# Nanobody substitutions against a transport-associated OB domain

The target is a transport-associated OB type 2 domain-containing protein from a Leucobacter species: MATFAGDGNLFPVTHARPGSGGTVVATPIGNFESTMQVDSPSTVLVRPEDVQIVERHAGIESRVRSTFYYGATLEVELELGEVVVHATTAGTRAEQIAAGDLVGIRVAPDNVILLSGEGS

The starting nanobody is: QVQLQESGGGLVQAGDSLRLSCAASGRTSSINKMGWFRQAPGKEREFVAASSLSPYYADSVKGRFTISRNNAKNTVYLQMNSLKPEDTAVYYCVAGVNFIVEGDLDDGFNVYWGQGTQVTVSS

The two are predicted to dock like this:
Amino acid sequence: MATFAGDGNLFPVTHARPGSGGTVVATPIGNFESTMQVDSPSTVLVRPEDVQIVERHAGIESRVRSTFYYGATLEVELELGEVVVHATTAGTRAEQIAAGDLVGIRVAPDNVILLSGEGS
Amino acid sequence: QVQLQESGGGLVQAGDSLRLSCAASGRTSSINKMGWFRQAPGKEREFVAASSLSPYYADSVKGRFTISRNNAKNTVYLQMNSLKPEDTAVYYCVAGVNFIVEGDLDDGFNVYWGQGTQVTVSS
């Protein structure tokens, strides 16, 4: 479930370990690496504009549920099991991304935000 | 913890077929992706095929290999047809949660590996 007080994607962290450049976290939709060094992260936050839509096997595999074209931007809903991830990308990609497509999701480590706390 | 057991490897001649199997046991409820990698002597481990939302394949095997999965048995299969000497390798089963085939596939962190099964294709 991706939720945010705003326009962000939120994923619970199930496990975490130190990585070479920060922290590696496991979530129900897959692993993320973050440049943040957080001992006990509880939640991953990813802004929609930081979700990169890439070729299927170059990222966490997902299915395009829907797209919404706004001219300069294209908003994309991506299904990963029961979770829907929101991405915002350039509107020019509307010709390359269609509902039903299988794509990959990638997030640069600088854009993987780790939050601590009770997770509610 | 998930354990993977491969079977079905062997020695065959070019043009032959083989079917590999990989059974997952243990805490398998979160596993949503299974696949195969291979490693030839002196070479880097490379992606072969994966089964998740739909099957997909490395270019070198597309059209010759078919991956399938029996979810009730937590088992993935690789049907390898029209085998070539360059298909000779140890074939490793992999299972996990949405692992990235072109990414870092660390052991035991949502990604699990089998011990491998040898496939040898003679000319």

The site has two parts. Along the target's Arg56–Ser62 stretch, a short helix leading into a strand, the binder places CDR2 and the middle of CDR3, while its Lys33 forms a salt bridge with target Glu61. Later CDR3 residues cover the strands around target His15–Arg17, Val24–Ala26 and Asn31. Numbering is sequential along each chain, with no antibody scheme.

Every structure and outcome here comes from computational prediction, not from measurement. Each variant is compared with the template, the best design up to that point.

## S54W

Binder Ser54, in CDR2, hydrogen-bonds to target Arg56 through both backbone and side chain. With tryptophan there, predicted affinity decreases sharply. No reliable binding mode emerges, perhaps because the indole is hard to fit beside Arg56.

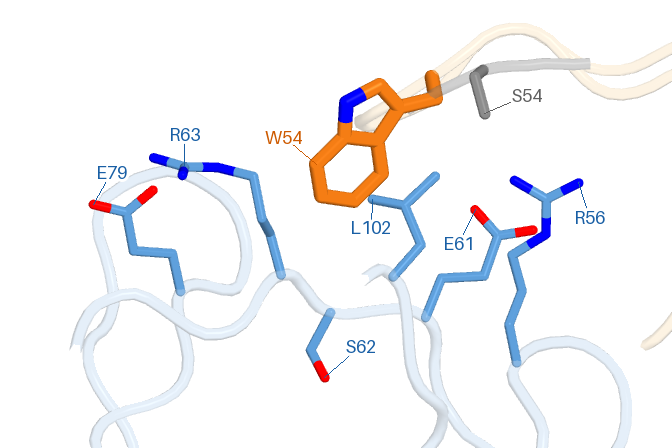
S54W near target Arg56, Glu61 and Leu102, with the old side chain gray, the new one orange and target residues blue. Dashes in these pictures mark polar contacts in a single prediction; the text follows the consensus of the predictions, so the two can differ.

## V97L

In CDR3, Val97 only grazes the target's Pro28–Gly30. Leucine brings a large predicted loss, and the complex becomes uncertain. Such light contacts do not explain this, though the β-branched valine may help shape the loop.

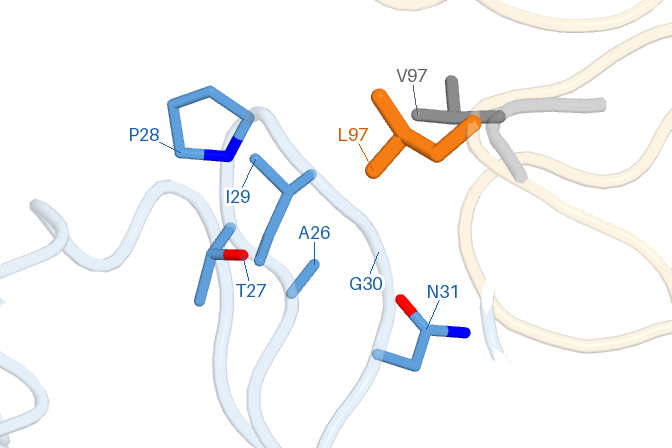
V97L beside target Pro28, Ile29 and Gly30.

## S54E + P55Q + F109S

Binder Ser54 bonds to target Arg56, which Pro55 brushes. CDR3's Phe109 lies across target His15–Arg17, Val24–Ala26 and Asn31. The variant is predicted to bind far worse, with no dependable placement. Serine would leave that broad patch uncovered, but the CDR2 changes may also contribute.

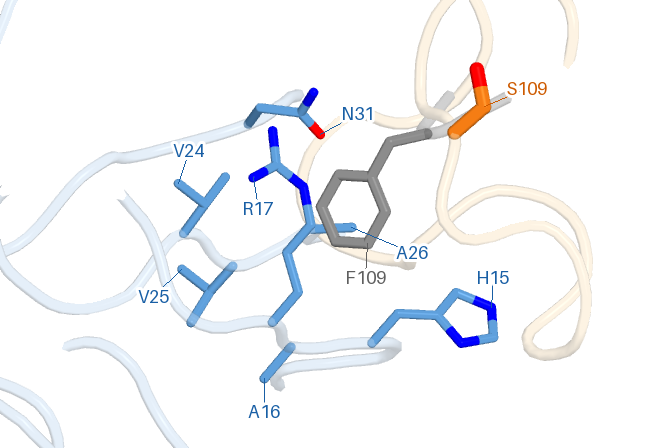
F109S, with the variant laid onto the template's pose, near target His15, Arg17 and Val24.

## Y56F + I100T + F109H

Binder Tyr56 rests on target His57, Ile100 on Ala58–Ile60, and Phe109 on the strand patch. The predicted loss is large.

Phe56 keeps its contact, but Thr100 no longer reaches Ile60, and His109 retains only His15, to which it hydrogen-bonds. Binder Asn98 leaves target Ile29, and binder Glu102 loses its backbone bond to His57. New hydrogen bonds from binder Lys33 and Asn98 apparently cannot make up for the thinner nonpolar packing.

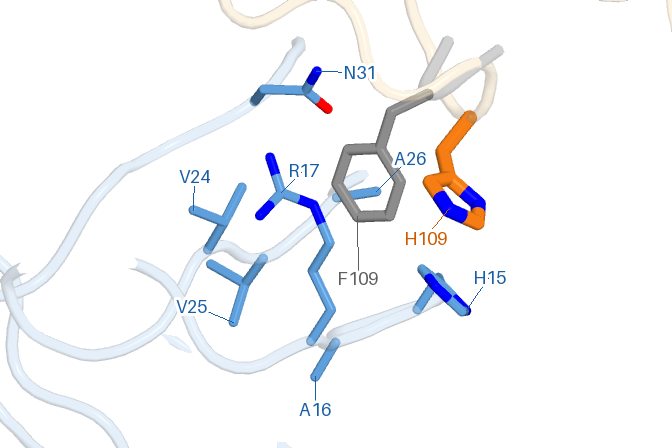
F109H among target His15, Arg17, Val24 and Ala26.

## Y56G + N98R + F109P

Besides Tyr56 on target His57 and Phe109 on the strands, this changes binder Asn98, which hydrogen-bonds to the backbone of target Ile29 and touches Ile60. Predicted affinity decreases steeply, and no convincing complex forms. Glycine removes packing, arginine adds bulk and proline constrains the backbone, so any could be responsible.

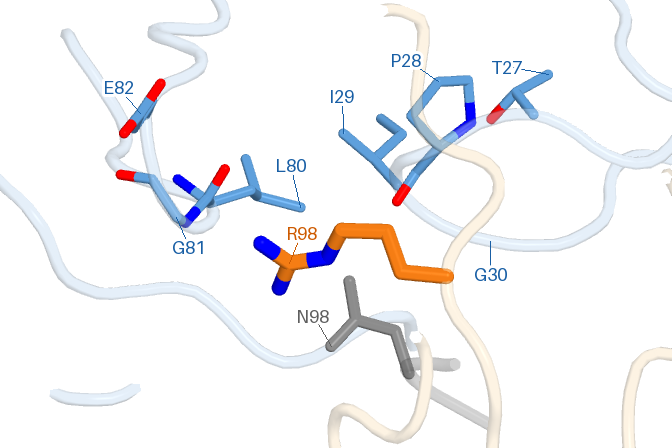
N98R, with the variant overlaid on the template's pose, near target Ile29, Leu80 and Glu82.

## S52A + Y56I + F109R

Binder Ser52 hydrogen-bonds to target Glu61, while Tyr56 and Phe109 cover His57 and the strand patch. This combination is predicted to bind much worse and has no settled orientation. Losing the hydroxyl and putting a charge near target Arg17 are both plausible costs.

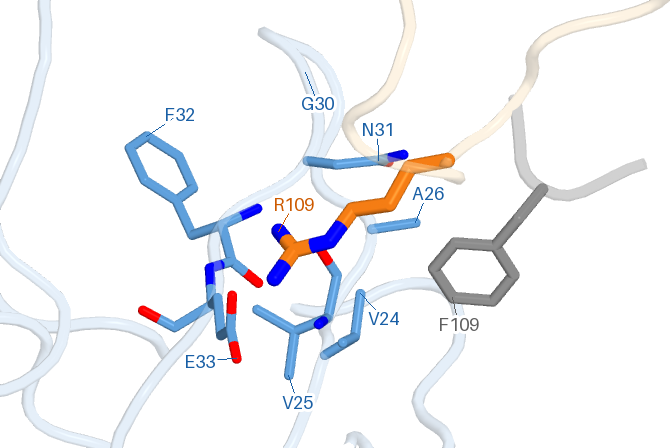
F109R, superposed on the template's pose, near target Val24, Asn31 and Glu33.

## D107K

CDR3's Asp107 makes no consistent contact with the target. With lysine, predicted affinity increases, and D107K enters the template. Lys107 forms a salt bridge with target Glu33 and a backbone hydrogen bond to Arg17. The charge reversal probably helps by giving a long, positive side chain access to an unused acidic partner.

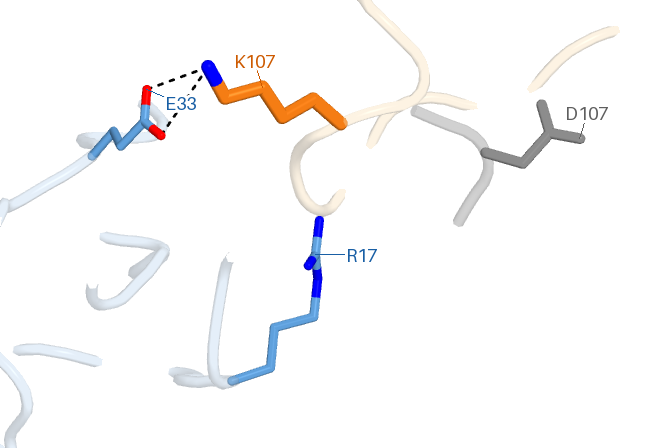
D107K with target Arg17 and Glu33, the old binder laid onto the new pose.

## Y56L + I100V + G108D

Binder Tyr56 now leans on target Arg56 and His57, and Ile100 on Ala58–Ile60. Gly108 just skims Arg17, Val24 and Asn31. The result is a predicted gain, and all three substitutions are carried forward.

Leu56 and Val100 keep the same partners with smaller side chains. Asp108 packs against target Asn31, and binder Tyr57 gains a backbone hydrogen bond to His57. The loops may sit closer, but no single change can be credited.

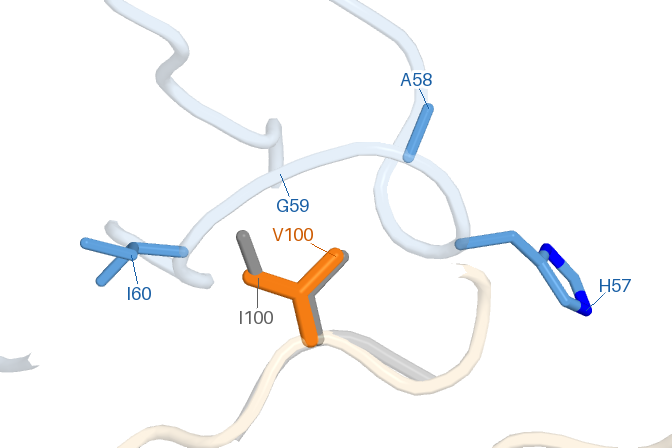
I100V against target His57, Ala58, Gly59 and Ile60.

## L53R + V100I + D108G

In CDR2, Leu53 packs against target Glu61, Ser62 and Leu102. Binder Val100 covers Ala58–Ile60, and Asp108 touches Asn31. Predicted affinity decreases greatly, and the docking becomes unreliable. Ile100 and Gly108 both featured in earlier templates, so suspicion falls on arginine in a partly nonpolar spot, although it is not tested alone.

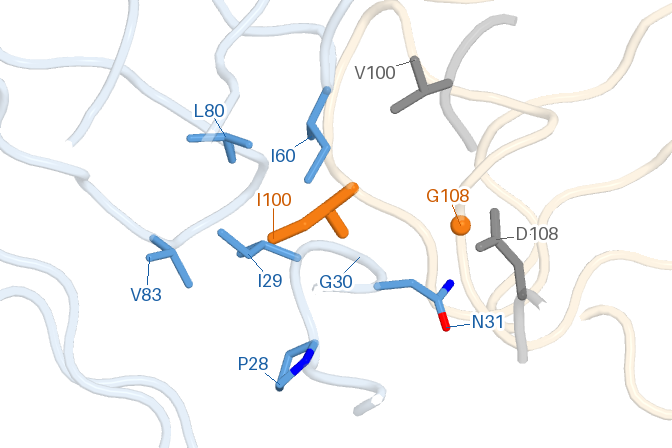
V100I + D108G, with the variant placed on the template's pose, near target Ile29, Asn31 and Ile60.

## S54A

Binder Ser54 still makes its backbone and side-chain hydrogen bonds to target Arg56. The alanine variant is predicted to bind better and becomes the template. Only the backbone bond remains, so the hydroxyl looks dispensable. A methyl group may be cheaper to desolvate, but the contacts alone do not explain the gain.

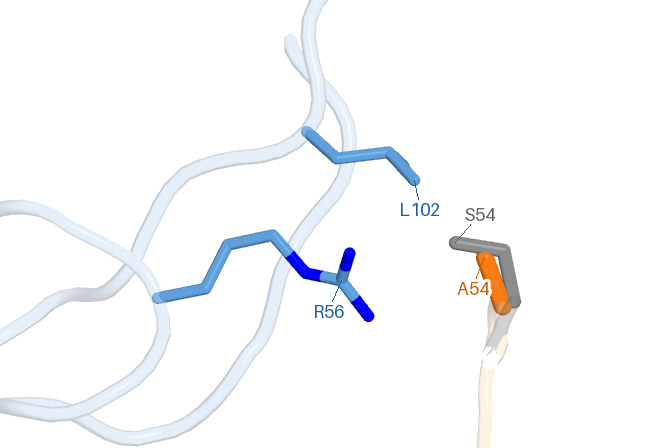
S54A beside target Arg56 and Leu102.

## S52L + F109I + N110Y

Binder Ser52 bonds to target Glu61 and Phe109 covers the strands, while Asn110 by now only brushes His15 and Ala26. A large predicted loss follows, without a credible complex. Leucine cannot replace the hydrogen bond, and the CDR3 changes may fit poorly, but these effects cannot be separated.

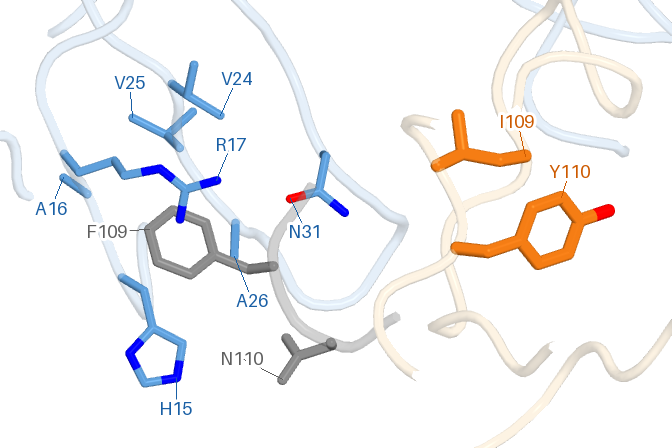
F109I + N110Y, overlaid on the template's pose, near target His15, Ala26 and Asn31.

## V100G

Binder Val100 sits on target Ala58, Gly59 and Ile60. With glycine, the design is predicted to bind far worse and has no well-defined position. Removing the side chain probably both uncovers this nonpolar patch and loosens CDR3.

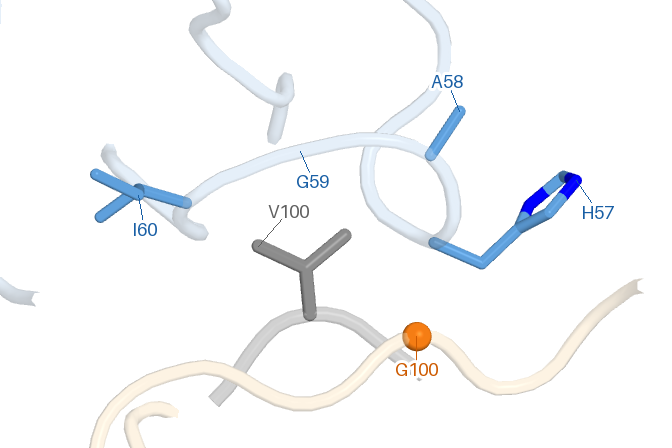
V100G next to target Ala58, Gly59 and Ile60.

## V100D

The same valine, on target Ala58–Ile60, now becomes aspartate. Predicted affinity decreases markedly, again leaving the complex uncertain. Aspartate is close to valine in size, so the likely problem is a charge against a nonpolar surface.

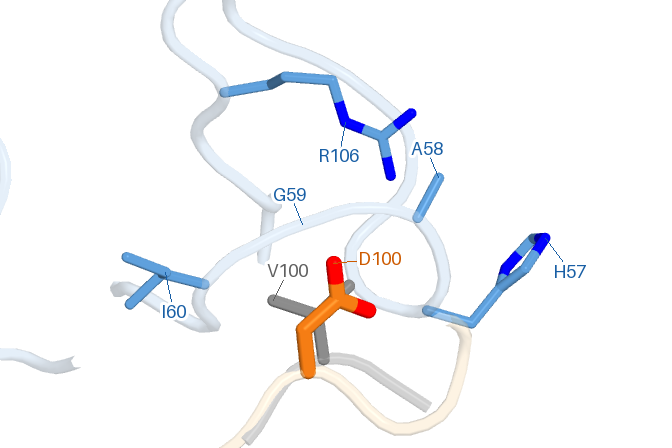
V100D near target Ala58, Ile60 and Arg106.

## F109L

Binder Phe109 spans target His15–Arg17 and Val24–Ala26, with a backbone hydrogen bond to Asn31. Leucine leaves predicted affinity essentially unchanged, and the template keeps phenylalanine. Leu109 preserves all these contacts, and binder Asn110 gains a hydrogen bond to His15. The patch seems to need nonpolar coverage, but not necessarily an aromatic ring.

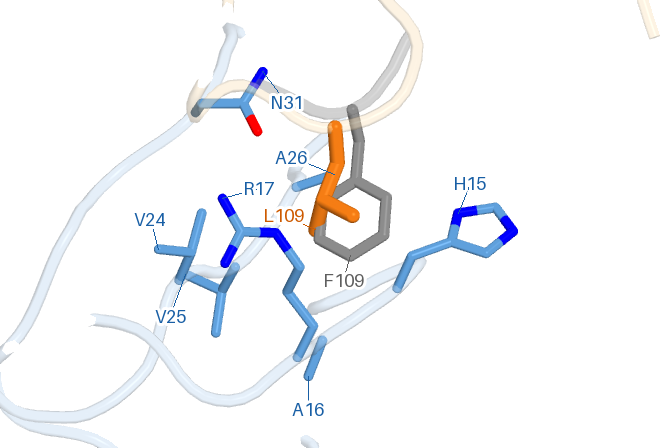
F109L over target His15, Arg17, Val24 and Ala26.

## N98W

Binder Asn98 lies against target Ile29 and Ile60, hydrogen-bonding to the Ile29 backbone. Tryptophan causes a large predicted loss, and no trustworthy binding mode remains. The indole probably crowds this position and cannot reproduce the small amide's bond.

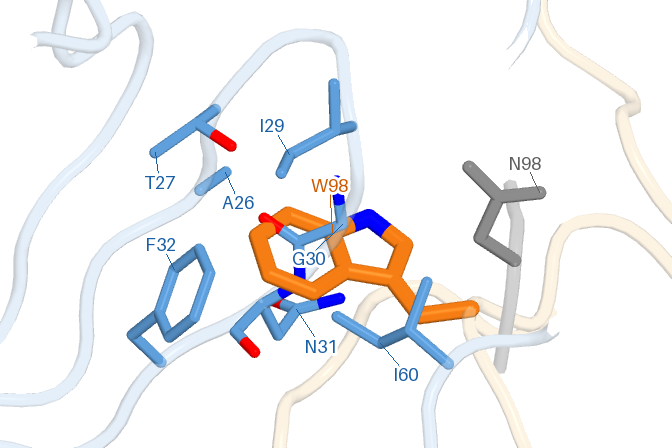
N98W, superposed on the template's pose, near target Ile29, Phe32 and Ile60.

## A54F + K107N + D108L

Binder Ala54 makes a backbone bond to target Arg56, Lys107 pairs with Glu33, and Asp108 touches Asn31. This variant is predicted to bind worse.

Phe54 keeps the backbone bond and reaches target Leu102, but binder Leu53 loses that contact. Asn107 still bonds to Arg17 but has no salt bridge, while Leu108 stays on Asn31. The missing charge pair is a likely cost, consistent with D107K. A ring can evidently fit at position 54, though perhaps at its neighbor's expense.

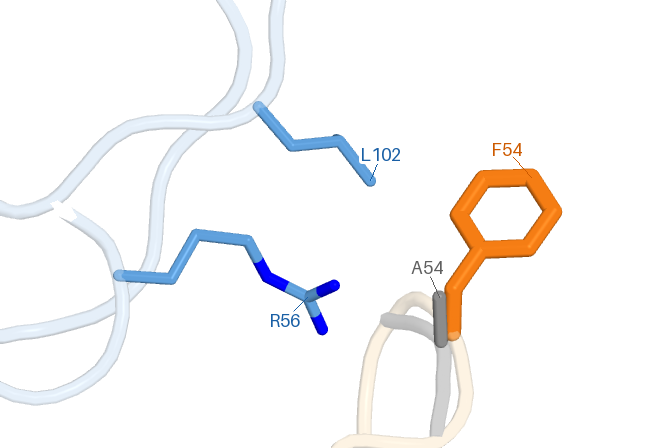
A54F beside target Arg56 and Leu102.

## The resulting design

The best design carries S54A + Y56L + I100V + D107K + G108D. It is predicted to bind far better than the start, with a confidently modelled interface.

Its sequence is: QVQLQESGGGLVQAGDSLRLSCAASGRTSSINKMGWFRQAPGKEREFVAASSLAPLYADSVKGRFTISRNNAKNTVYLQMNSLKPEDTAVYYCVAGVNFVVEGDLDKDFNVYWGQGTQVTVSS

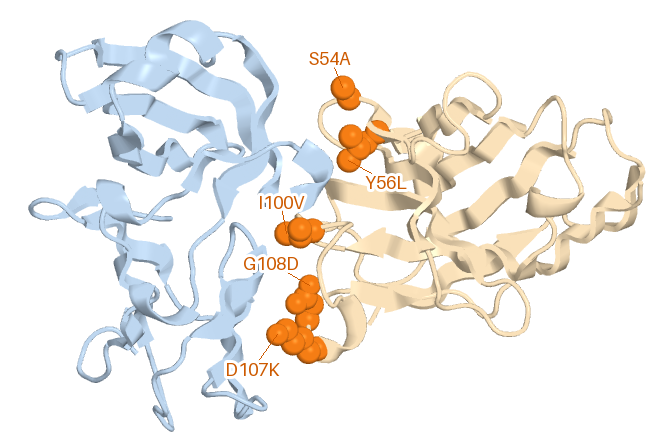
The whole final complex, with the target pale blue, the binder pale orange and side chains that differ from the start as orange spheres.

## What this target wants

The predictions favor nonpolar cover on both parts of the site: valine or isoleucine at binder position 100 over target Ala58–Ile60, and phenylalanine or leucine at 109 over the strands. They also favor alanine at 54, a small amide at 98 against the target's Ile29 backbone, and lysine at 107 for target Glu33.

In the best model, binder Lys33 and Ser52 hold target Glu61, and binder Leu53 rests on target Leu102. Binder Leu56, Tyr57, Val101 and Glu102 gather around target His57, and Asp108 meets Asn31. None of these is tested alone, so their individual importance is less certain.

The clearest things to avoid are tryptophan at 54 or 98, leucine at 97, and glycine or aspartate at 100. Polar or charged residues at 109 also accompany large predicted losses, though only in combination with other substitutions.